A lysine on one helix of the target, a DUF4406 domain-containing protein from Lentisphaerota, places a positive charge among the prolines and hydrophobic side chains of the site considered here. The binder is an antibody Fv, whose residues are marked heavy or light and numbered sequentially along each chain. None of these antibodies has been made or assayed, so every structure and every effect on binding is a computed prediction.

The target sequence is MKKPLFSKKDIVYIAGPVRGIPKKNAPKFLAVEKFLVETYGCKVLNPVRITDPHVARCHKGRKGKALQREYARHDIDLVFKSTAIFMMSGWDPSVGATAEYYLSRWLMLKIVHEYQLVP

The starting design is VH: EVQLVESGGGLVQPGGSLRLSCAASGFTFGGYIMDWVRQAPGKGLEWVADVYALYRYPIYNQRFKGRFTLSVDRSKNTLYLQMNSLRAEDTAVYYCARREDTSTYFDYWGQGTLVTVSS VL: DIQMTQSPSSLSASVGDRVTITCKASQDIDDALAWYQQKPGKAPKLLIYSADNLQTGVPSRFSGSGSGTDFTLTISSLQPEDFATYYCQQGYDWPFTFGQGTKVEIK

Predicted complex (target, then binder):
């Protein structure tokens, strides 16, 4: 039996591309969260579910660079709270996902790529 | 080479059901998004549904109001479309199509299977 | 749903002609537009993606332009194999939708 990619003790942040994808790829982020929870029993920190509503509520009227920095600040905080990061396919052209990837390397998180789910 | 072969089309009475199949070869099925697109005789193209095979997360065109269901058998590398409560306006050639994870355009198509709904 | 309107619905042209087909979206779709060619009895074939990127294996006489709501497919010098129906398709939001098609016929 192969070692599972995540355990019940893991707190997994989901990173992936958003720009140029319908609904900013939100349906896939939510599908990945459901899959990880059902398969491994881990906790998931999903920026689509957590950051987007929080920023909309707490930073009304912000726009441009200021708004972008608030999204980034909250997402970085979620990465710091995680034990692992799950990298969705197509992440490497994304500036945000790339930043989260290298931050996760710096923090020595477990890094799991989507292609590891495909046999 | 990438191949998509649809089957299961035929003549069916209104109110009837059919299950279409799309057998895929030449690629790892779970790493892509699979779509159904249909074309009524002499008419244009209509998107029906898609699914990310790895997560089994389908998205449907609301026009079909739960009459159509996508499913995936990864062991057979096959996509299914279950069509229930068929109507005359469902008469069309049904194409299976593949797209890459982050893309919204269809780079590979099968040759289609004809569904005819008639008394 | 995002409506895609093509112009013209059909056209007649001679080999060697420059052909222009337009596609208009009912809302801003950024550059999320693809063009397809379809010959009778065949599946559609992708020509252009993301408004102006030529698909691998498609002749350079095909080109796309536009962003936002107005898009154009151009065939710089029509060849005998180009007589077909052409469709635009938006990939901005579900449900993905197609234009009604433009039939290019021999004059």
């Amino acid at each position: 039996m192969k070692k599972p990619l995540f355990s019940k003790k893991d707190i997994v942040y989901i990173a992936g591309p958003v720009r140029g994808i319908p609904k900013k790829n939100a349906p896939k982020f939510l599908a990945v969260e459901k899959f990880l929870v059902e398969t491994y029993g881990c906790k998931v920190l999903n920026p689509v579910r957590i950051t987007d509503p929080h920023v909309a509520r707490c930073h009304k009227g912000r726009k441009g660079k200021a708004l972008q920095r608030e999204y980034a600040r909250h997402d970085i905080d979620l990465v710091f709270k995680s034990t692992a990061i799950f990298m969705m396919s197509g992440w490497d052209p994304s500036v945000g996902a790339t930043a989260e990837y290298y931050l996760s390397r710096w923090l020595m998180l477990k890094i799991v790529h989507e292609y590891q789910l495909v046999p | 080479e990438v191949q998509l072969v649809e089957s299961g089309g035929g003549l069916v009475q209104p109110g009837g059901s059919l299950r279409l199949s799309c057998a895929a070869s030449g690629f790892t099925f779970g790493g892509y998004i699979m779509d159904w697109v249909r074309q009524a005789p002499g008419k244009g193209l209509e998107w029906v549904a898609d699914v990310y095979a790895l997560y089994r997360y389908p998205i449907y065109n609301q026009r079909f109001k739960g009459r159509f269901t996508l499913s995936v058998d990864r062991s057979k590398n096959t996509l299914y479309l279950q069509m229930n409560s068929l109507r005359a306006e469902d008469t069309a050639v049904y194409y299976c199509a593949r797209r890459e994870d982050t893309s919204t355009y269809f780079d590979y198509w099968g040759q289609g299977t004809l569904v005819t709904v008639s008394s | 749903d995002i409506q895609m309107t093509q112009s013209p619905s059909s056209l007649s042209a001679s080999v060697g002609d420059r052909v222009t087909i337009t596609c208009k979206a009912s809302q801003d779709i950024d550059d999320a537009l693809a063009w397809y060619q379809q010959k009778p009895g065949k599946a559609p074939k992708l020509l252009i993606y993301s408004a102006d990127n030529l698909q691998t294996g498609v002749p350079s006489r095909f080109s796309g332009s536009g962003s936002g709501t107005d898009f154009t497919l151009t065939i710089s010098s029509l060849q005998p194999e180009d007589f077909a129906t052409y469709y635009c398709q938006q990939g901005y939001d579900w449900p993905f939708t197609f234009g009604q098609g433009t039939k290019v016929e021999i004059k």

That lysine, target Lys28, initially forms a salt bridge with heavy Asp101 and a hydrogen bond with heavy Tyr52. Heavy Leu54, Tyr55 and Tyr57, in CDR-H2, lie against the target's helices and C-terminal end. CDR-H3 and CDR-L3 meet the target loop carrying Ile21, Pro22 and Lys23. This design is the first running best, and each mutant is built on the running best of the moment.

The first substitution, heavy G31K, replaces a CDR-H1 glycine that has no lasting contact with the target. Predicted binding is on par with the running best, and the change is not kept. The lysine reaches target Val118 while heavy Thr28 loses it, so one contact may simply stand in for another.

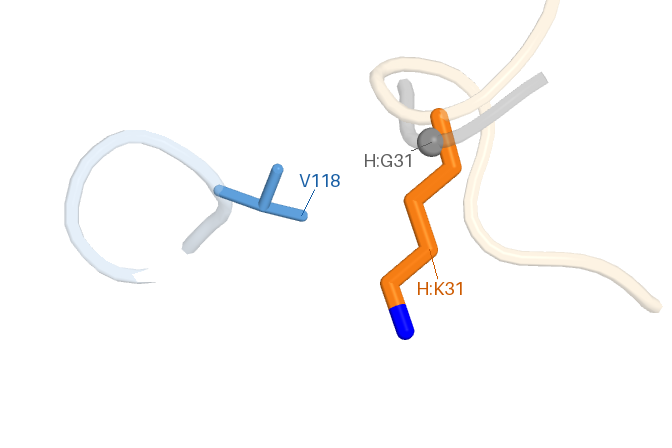
Heavy G31K is shown beside target Val118, with the old residue in gray, the new in orange and the target in blue. In every panel, a dashed line is a polar contact in that particular model; only those that persist from model to model count as bonds in the text.

The next mutant combines heavy Y55Q, Y57F and T102K with light Y92R. Heavy Tyr55 rests against target Val32, Phe35, Glu114 and Leu117 and hydrogen-bonds to the glutamate. Heavy Tyr57 covers target Pro27 and Ala31, heavy Thr102 meets target Ile21, and light Tyr92 grazes target Pro22. If these substitutions are introduced, the predicted result is severe impairment. No reliable binding geometry emerges. Loss of the well-packed ring of heavy Tyr55 is a plausible cause, though the four changes cannot be separated.

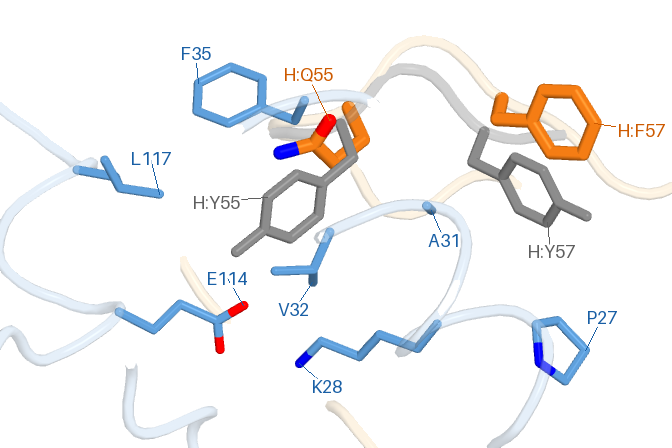
Heavy Y55Q and Y57F are shown with target Pro27, Ala31, Val32, Phe35, Glu114 and Leu117.

Heavy Y52M removes the CDR-H2 tyrosine that lies along target Lys28 and hydrogen-bonds to it. Against the target, this mutant is predicted to perform about as well as the running best, which stands. Methionine touches both target Pro27 and Lys28, and the wider nonpolar contact may offset the lost hydrogen bond.

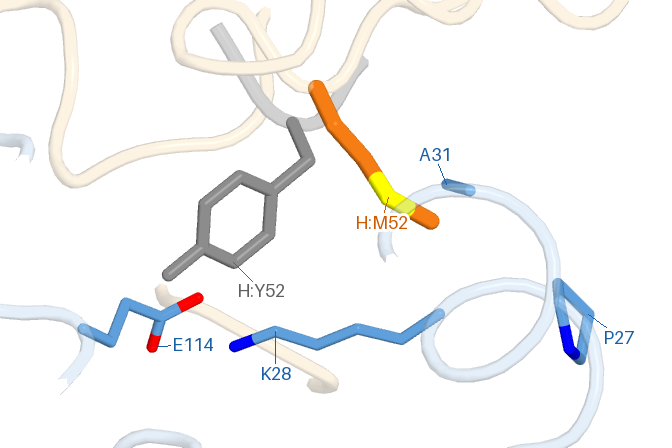
Heavy Y52M is shown near target Pro27, Lys28 and Ala31.

Heavy Y55T and D101T are paired with light Y92A. They replace the tyrosine seated by target Val32 and Phe35, the aspartate bridging to target Lys28, and the tyrosine at the edge of target Pro22. The prediction classes this mutant as strongly affinity-reducing. It cannot be placed on the target with confidence, perhaps because threonine supplies neither the aromatic surface nor the negative charge that the heavy chain gives up.

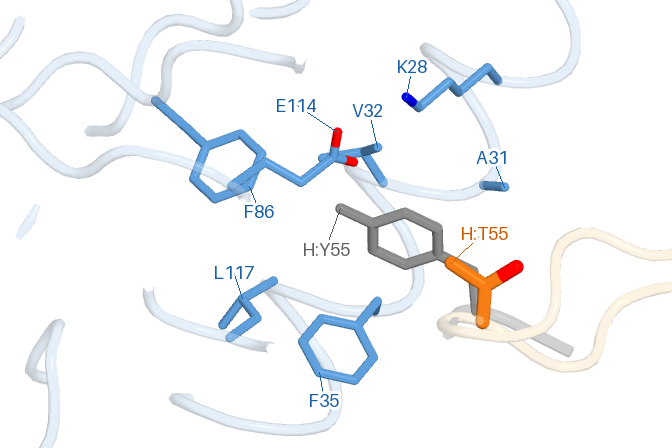
Heavy Y55T is drawn among target Val32, Phe35, Phe86, Glu114 and Leu117.

Heavy G30A, Y55G and T102Y alter all three heavy CDRs: a glycine that brushes target Val118, the tyrosine bonded to target Glu114, and the threonine on target Ile21. Binding is expected to be far looser than for the running best, and no dependable complex is obtained. Three mutants with different companion changes have now lost heavy Tyr55 and fared badly, which implicates that residue without isolating it.

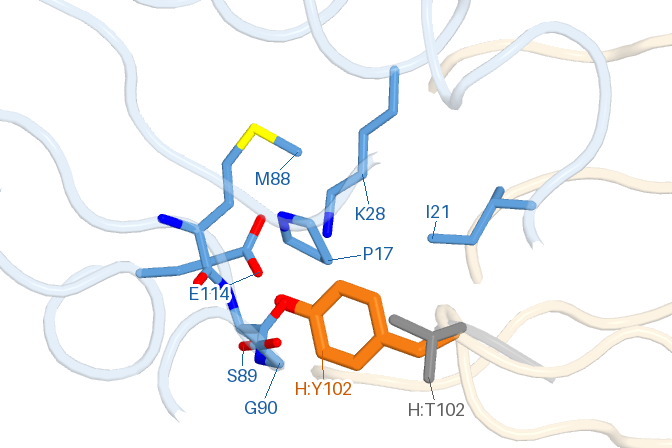
Heavy T102Y is shown with target Ile21, Lys28, Ser89 and Glu114.

Heavy Y52Q and I59S come with light W94Y. Heavy Tyr52 engages target Lys28, heavy Ile59 only skims target Pro27, and light Trp94 in CDR-L3 spans target Pro22, Lys23 and Pro27. With these substitutions, the computed verdict is impaired binding. Neither new heavy residue holds a contact, and light Tyr94 retains only target Pro22. The smaller, more polar side chains probably cover this proline-rich surface less well.

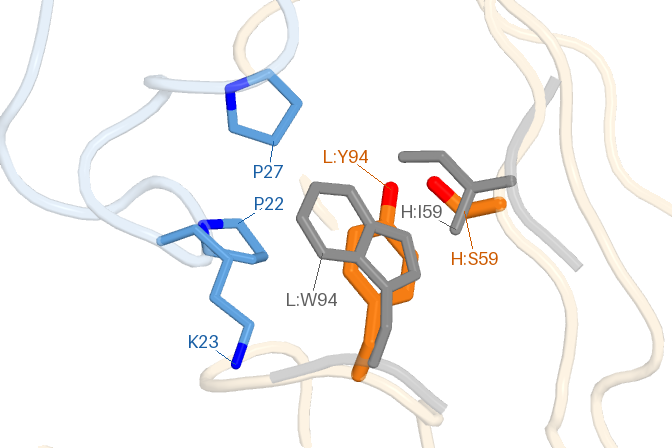
Light W94Y and heavy I59S are shown beside target Pro22, Lys23 and Pro27.

Another mutant joins heavy T28I and L54W to light W94L. Heavy Thr28 touches target Val118, heavy Leu54 lies on target Leu117 and Val118, and light Trp94 covers target Pro22, Lys23 and Pro27. Its predicted performance is level with the running best, and it is set aside. Heavy Trp54 extends to target Pro119, but heavy Ile28 loses contact and light Leu94 keeps only target Lys23, so gains and losses may cancel.

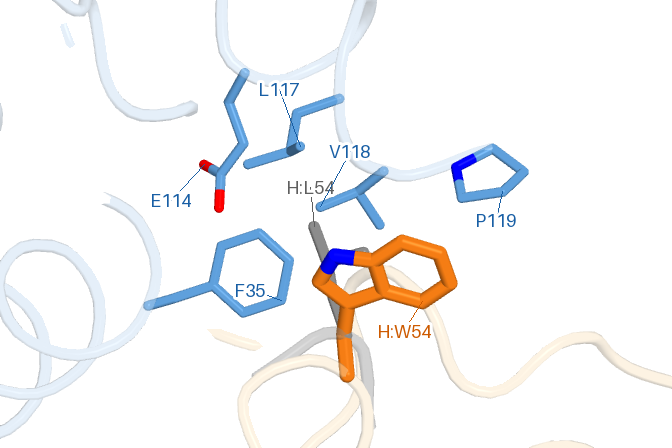
Heavy L54W is drawn with target Leu117, Val118 and Pro119.

Light A32F enlarges a CDR-L1 alanine that makes no persistent contact. The mutant is classed as affinity-neutral in the prediction, and the starting design remains the running best. The ring settles on target Ile21 and Pro22, while light Trp94 gives up that proline, which may leave little net gain.

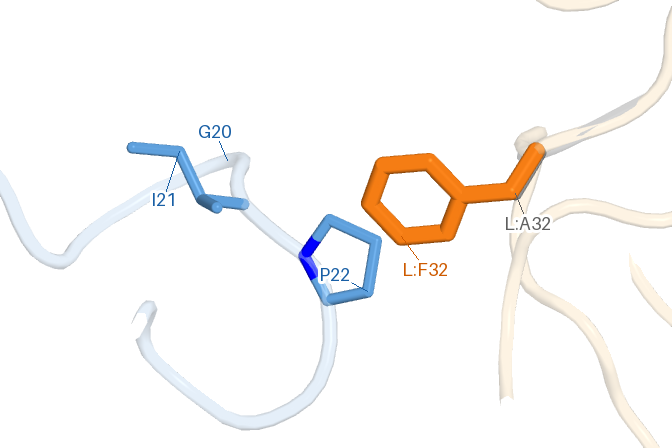
Light A32F is shown beside target Gly20, Ile21 and Pro22.

Heavy G31K and light A32F then return together with heavy A53V in CDR-H2, all at positions that lack a stable target contact. Binding is predicted to be tighter, and this mutant becomes the running best. Heavy Lys31 meets target Val118 and light Phe32 meets target Pro22, while heavy Val53 still makes no lasting contact. Heavy Leu54 gains target Glu114 and heavy Tyr57 gains target Lys34, although some contacts lapse, including that of heavy Tyr55 with target Leu117. Two individually neutral changes may add up, or the valine may shape its loop; no mutant distinguishes these explanations.

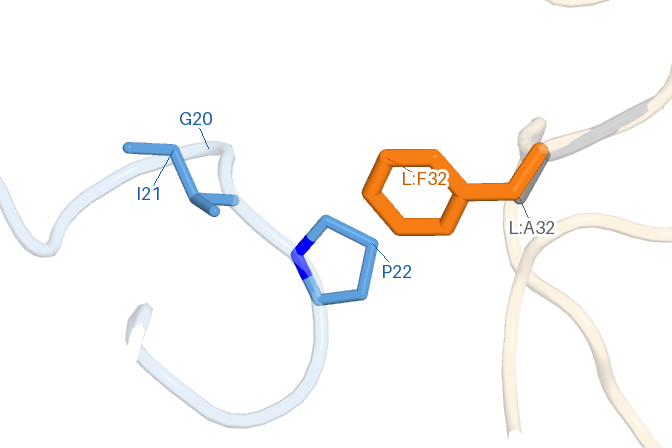
Light A32F, one of the three substitutions, is drawn with target Gly20, Ile21 and Pro22.

On this background, light Y92D replaces a CDR-L3 tyrosine in marginal contact with target Pro22 and Lys23. If it is introduced, essentially no change in binding is expected, and it is not retained. The aspartate is equally peripheral and forms no salt bridge with target Lys23, which suggests that the ring contributes little.

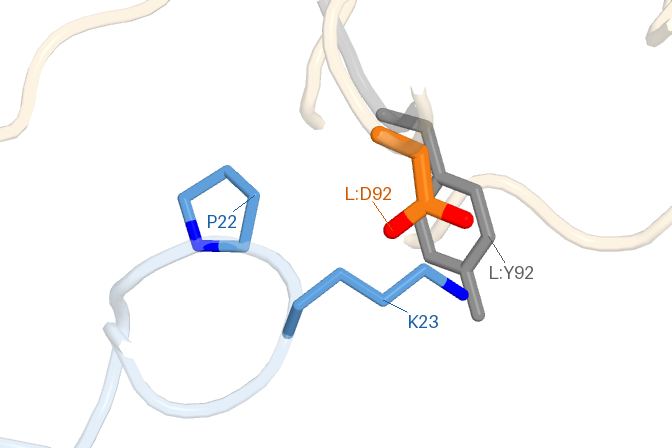
Light Y92D is shown near target Pro22 and Lys23.

Heavy T28G, Y52V and L54P replace, respectively, a threonine now just brushing target Val118, the tyrosine on target Lys28, and the leucine on target Glu114, Leu117 and Val118. Against the target, the mutant is predicted to perform far worse than the running best. Its placement is too uncertain to assign contacts. Proline may distort CDR-H2, and valine may be too short to reach the target lysine.

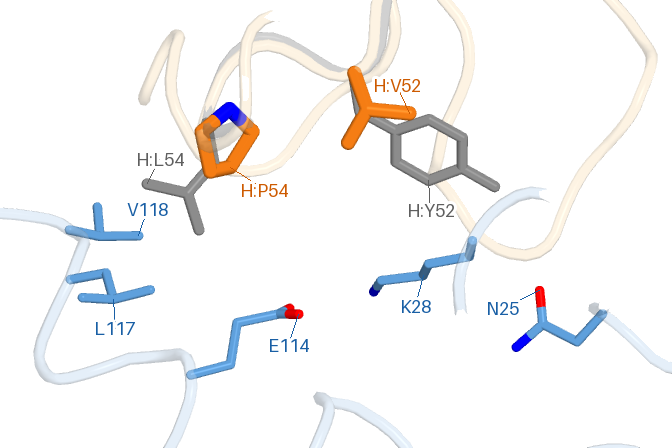
Heavy L54P and Y52V are shown with target Lys28, Glu114, Leu117 and Val118.

Heavy Y52M is now made in the current background, where the tyrosine lies against target Lys28 without the original hydrogen bond. The prediction classes it as affinity-enhancing, and it is carried forward in the new running best. Methionine again contacts target Pro27 and Lys28, and heavy Tyr55 recovers target Leu117. The same substitution was neutral earlier; a reasonable inference is that its flexible nonpolar chain now adds packing with no hydrogen bond to forfeit.

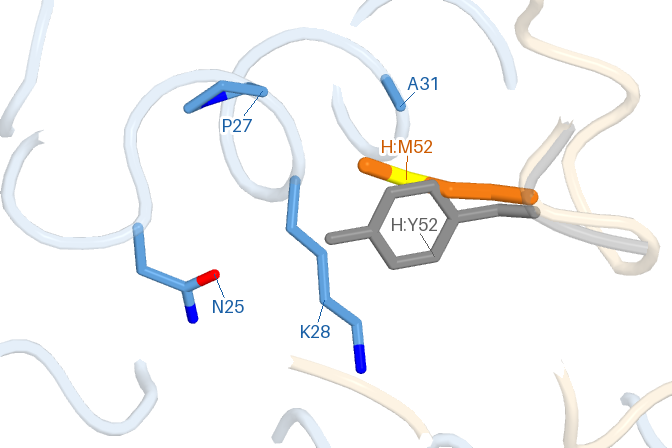
Heavy Y52M is drawn with target Asn25, Pro27, Lys28 and Ala31.

Heavy M52Q and L54Y are combined with light D93P. They replace the methionine on target Pro27 and Lys28, the leucine at the target's C-terminal end, and the aspartate that forms a salt bridge with target Lys23. Modelled binding is much looser than for the running best, with no trustworthy arrangement of the complex. The lost charge pair, a proline in CDR-L3 and a polar amide at heavy position 52 could all contribute. Bulk at heavy position 54 is a less obvious cause, since an earlier mutant accommodates tryptophan there.

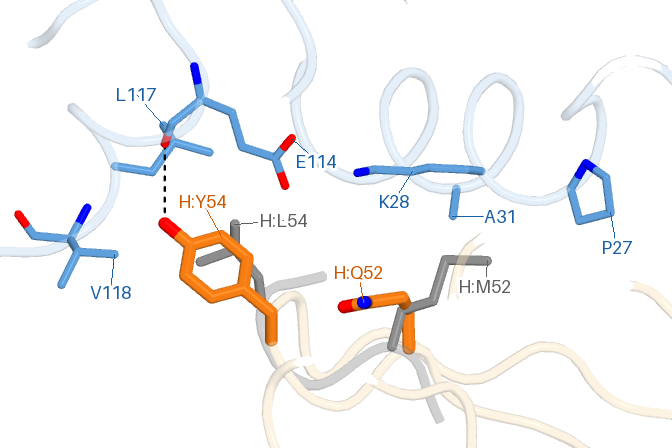
Heavy L54Y and M52Q are shown with target Pro27, Lys28, Glu114, Leu117 and Val118.

Heavy G30S adds a small polar side chain at a CDR-H1 position with no regular contact. With this substitution, predicted binding is about unchanged, and the running best stays. The serine only grazes target Pro119, apparently too little to matter alone.

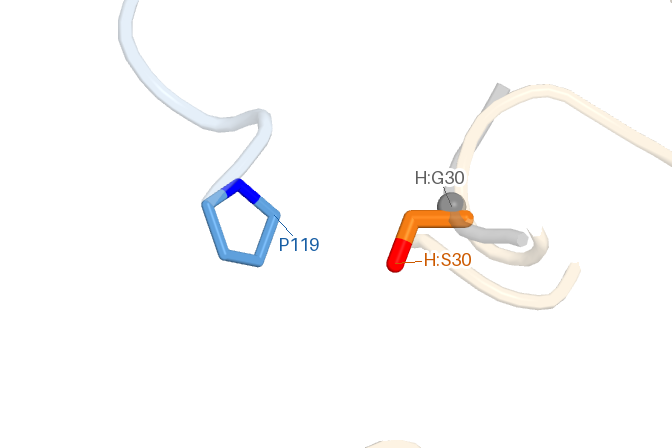
Heavy G30S is shown beside target Pro119.

Heavy Y57L replaces the CDR-H2 tyrosine that now rests on target Ala31 and Lys34. The mutant is predicted to perform worse than the running best and is dropped. Leucine touches the same residues, so the contacts do not explain the loss. A flat ring may cover this helical face better than a branched chain.

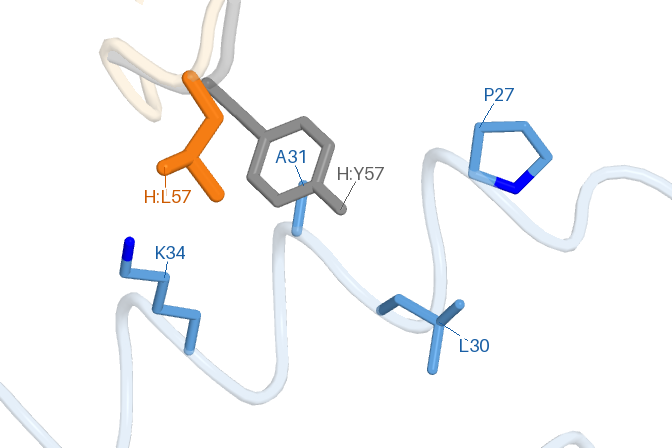
Heavy Y57L is drawn with target Pro27, Leu30, Ala31 and Lys34.

Heavy L54E substitutes glutamate for the leucine lying on target Glu114, Leu117 and Val118. Its computed classification is strongly affinity-reducing, and no well-defined complex is found. Here a single substitution is responsible. The carboxylate is probably repelled by target Glu114 and poorly solvated against the hydrophobic residues beside it.

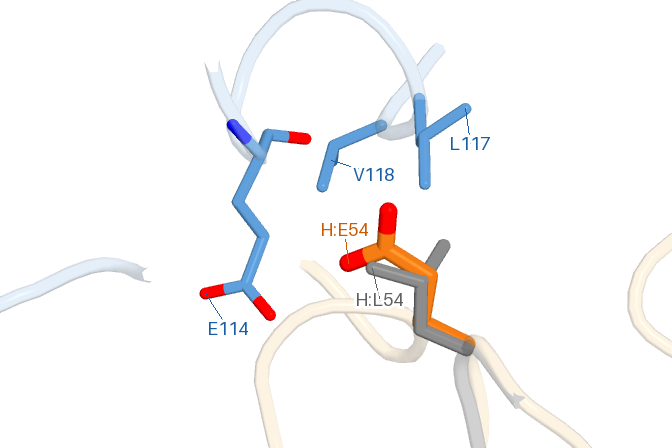
Heavy L54E is shown with target Glu114, Leu117 and Val118.

Heavy G30S and light Y92D reappear alongside heavy T102G and S103T in CDR-H3. Heavy Thr102 sits against target Ile21, light Tyr92 skims target Pro22 and Lys23, and heavy Gly30 and Ser103 have no sustained contact. Binding is predicted to be tighter than for the running best, and all four substitutions are kept. The resulting contacts are faint: heavy Ser30 with target Val118 and Pro119, heavy Gly102 with target Ile21 and Pro22, and light Asp92 with target Pro22 and Lys23. Heavy Thr103 holds none. These contacts do not account for the gain, which might reflect a better CDR-H3 conformation or several small effects together.

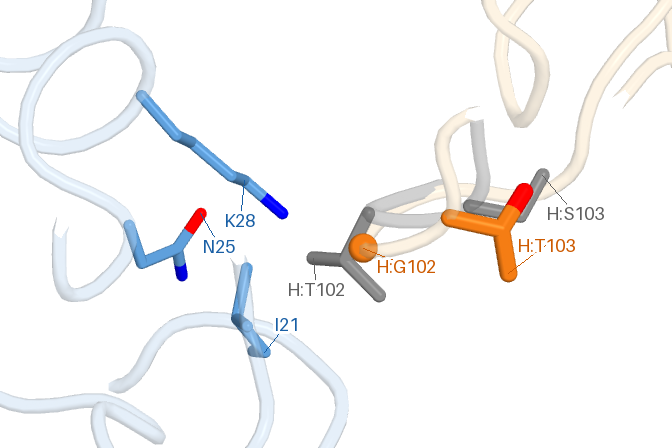
Heavy T102G and S103T are shown near target Ile21, Asn25 and Lys28.

This mutant is the best design overall, with a confidently modelled interface and predicted binding far better than at the start. It carries heavy G30S, G31K, Y52M, A53V, T102G and S103T, with light A32F and Y92D.

Its sequence is VH: EVQLVESGGGLVQPGGSLRLSCAASGFTFSKYIMDWVRQAPGKGLEWVADVMVLYRYPIYNQRFKGRFTLSVDRSKNTLYLQMNSLRAEDTAVYYCARREDGTTYFDYWGQGTLVTVSS VL: DIQMTQSPSSLSASVGDRVTITCKASQDIDDFLAWYQQKPGKAPKLLIYSADNLQTGVPSRFSGSGSGTDFTLTISSLQPEDFATYYCQQGDDWPFTFGQGTKVEIK

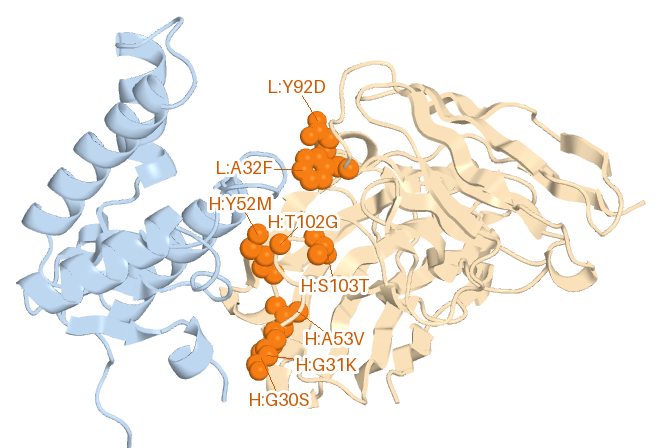
The final complex is shown with the target in pale blue, the binder in pale orange and the side chains that differ from the start as orange spheres.

The predictions favor a binder that presents a largely hydrophobic CDR-H2 to the target's helices. Heavy position 55 appears to need tyrosine, which lies against target Val32, Phe35 and Leu117 and hydrogen-bonds to target Glu114. Heavy position 57 prefers tyrosine to leucine over target Ala31 and Lys34. Heavy position 54 suits a nonpolar side chain against target Leu117 and Val118, and heavy position 52 suits methionine over target Pro27 and Lys28, depending on its neighbors.

Around this core, the favored design keeps two salt bridges, heavy Asp101 to target Lys28 and light Asp93 to target Lys23, though neither is tested alone. Aromatic light Phe32 and Trp94 cover target Pro22 and Pro27, and heavy Lys31 reaches target Val118. Peripheral substitutions that are neutral singly can belong to a favorable combination. The predictions argue most directly against a negative charge at heavy position 54. On the evidence of combined substitutions, they also disfavor small or polar replacements for heavy Tyr55, glutamine or valine at heavy position 52, and proline at heavy position 54 or light position 93.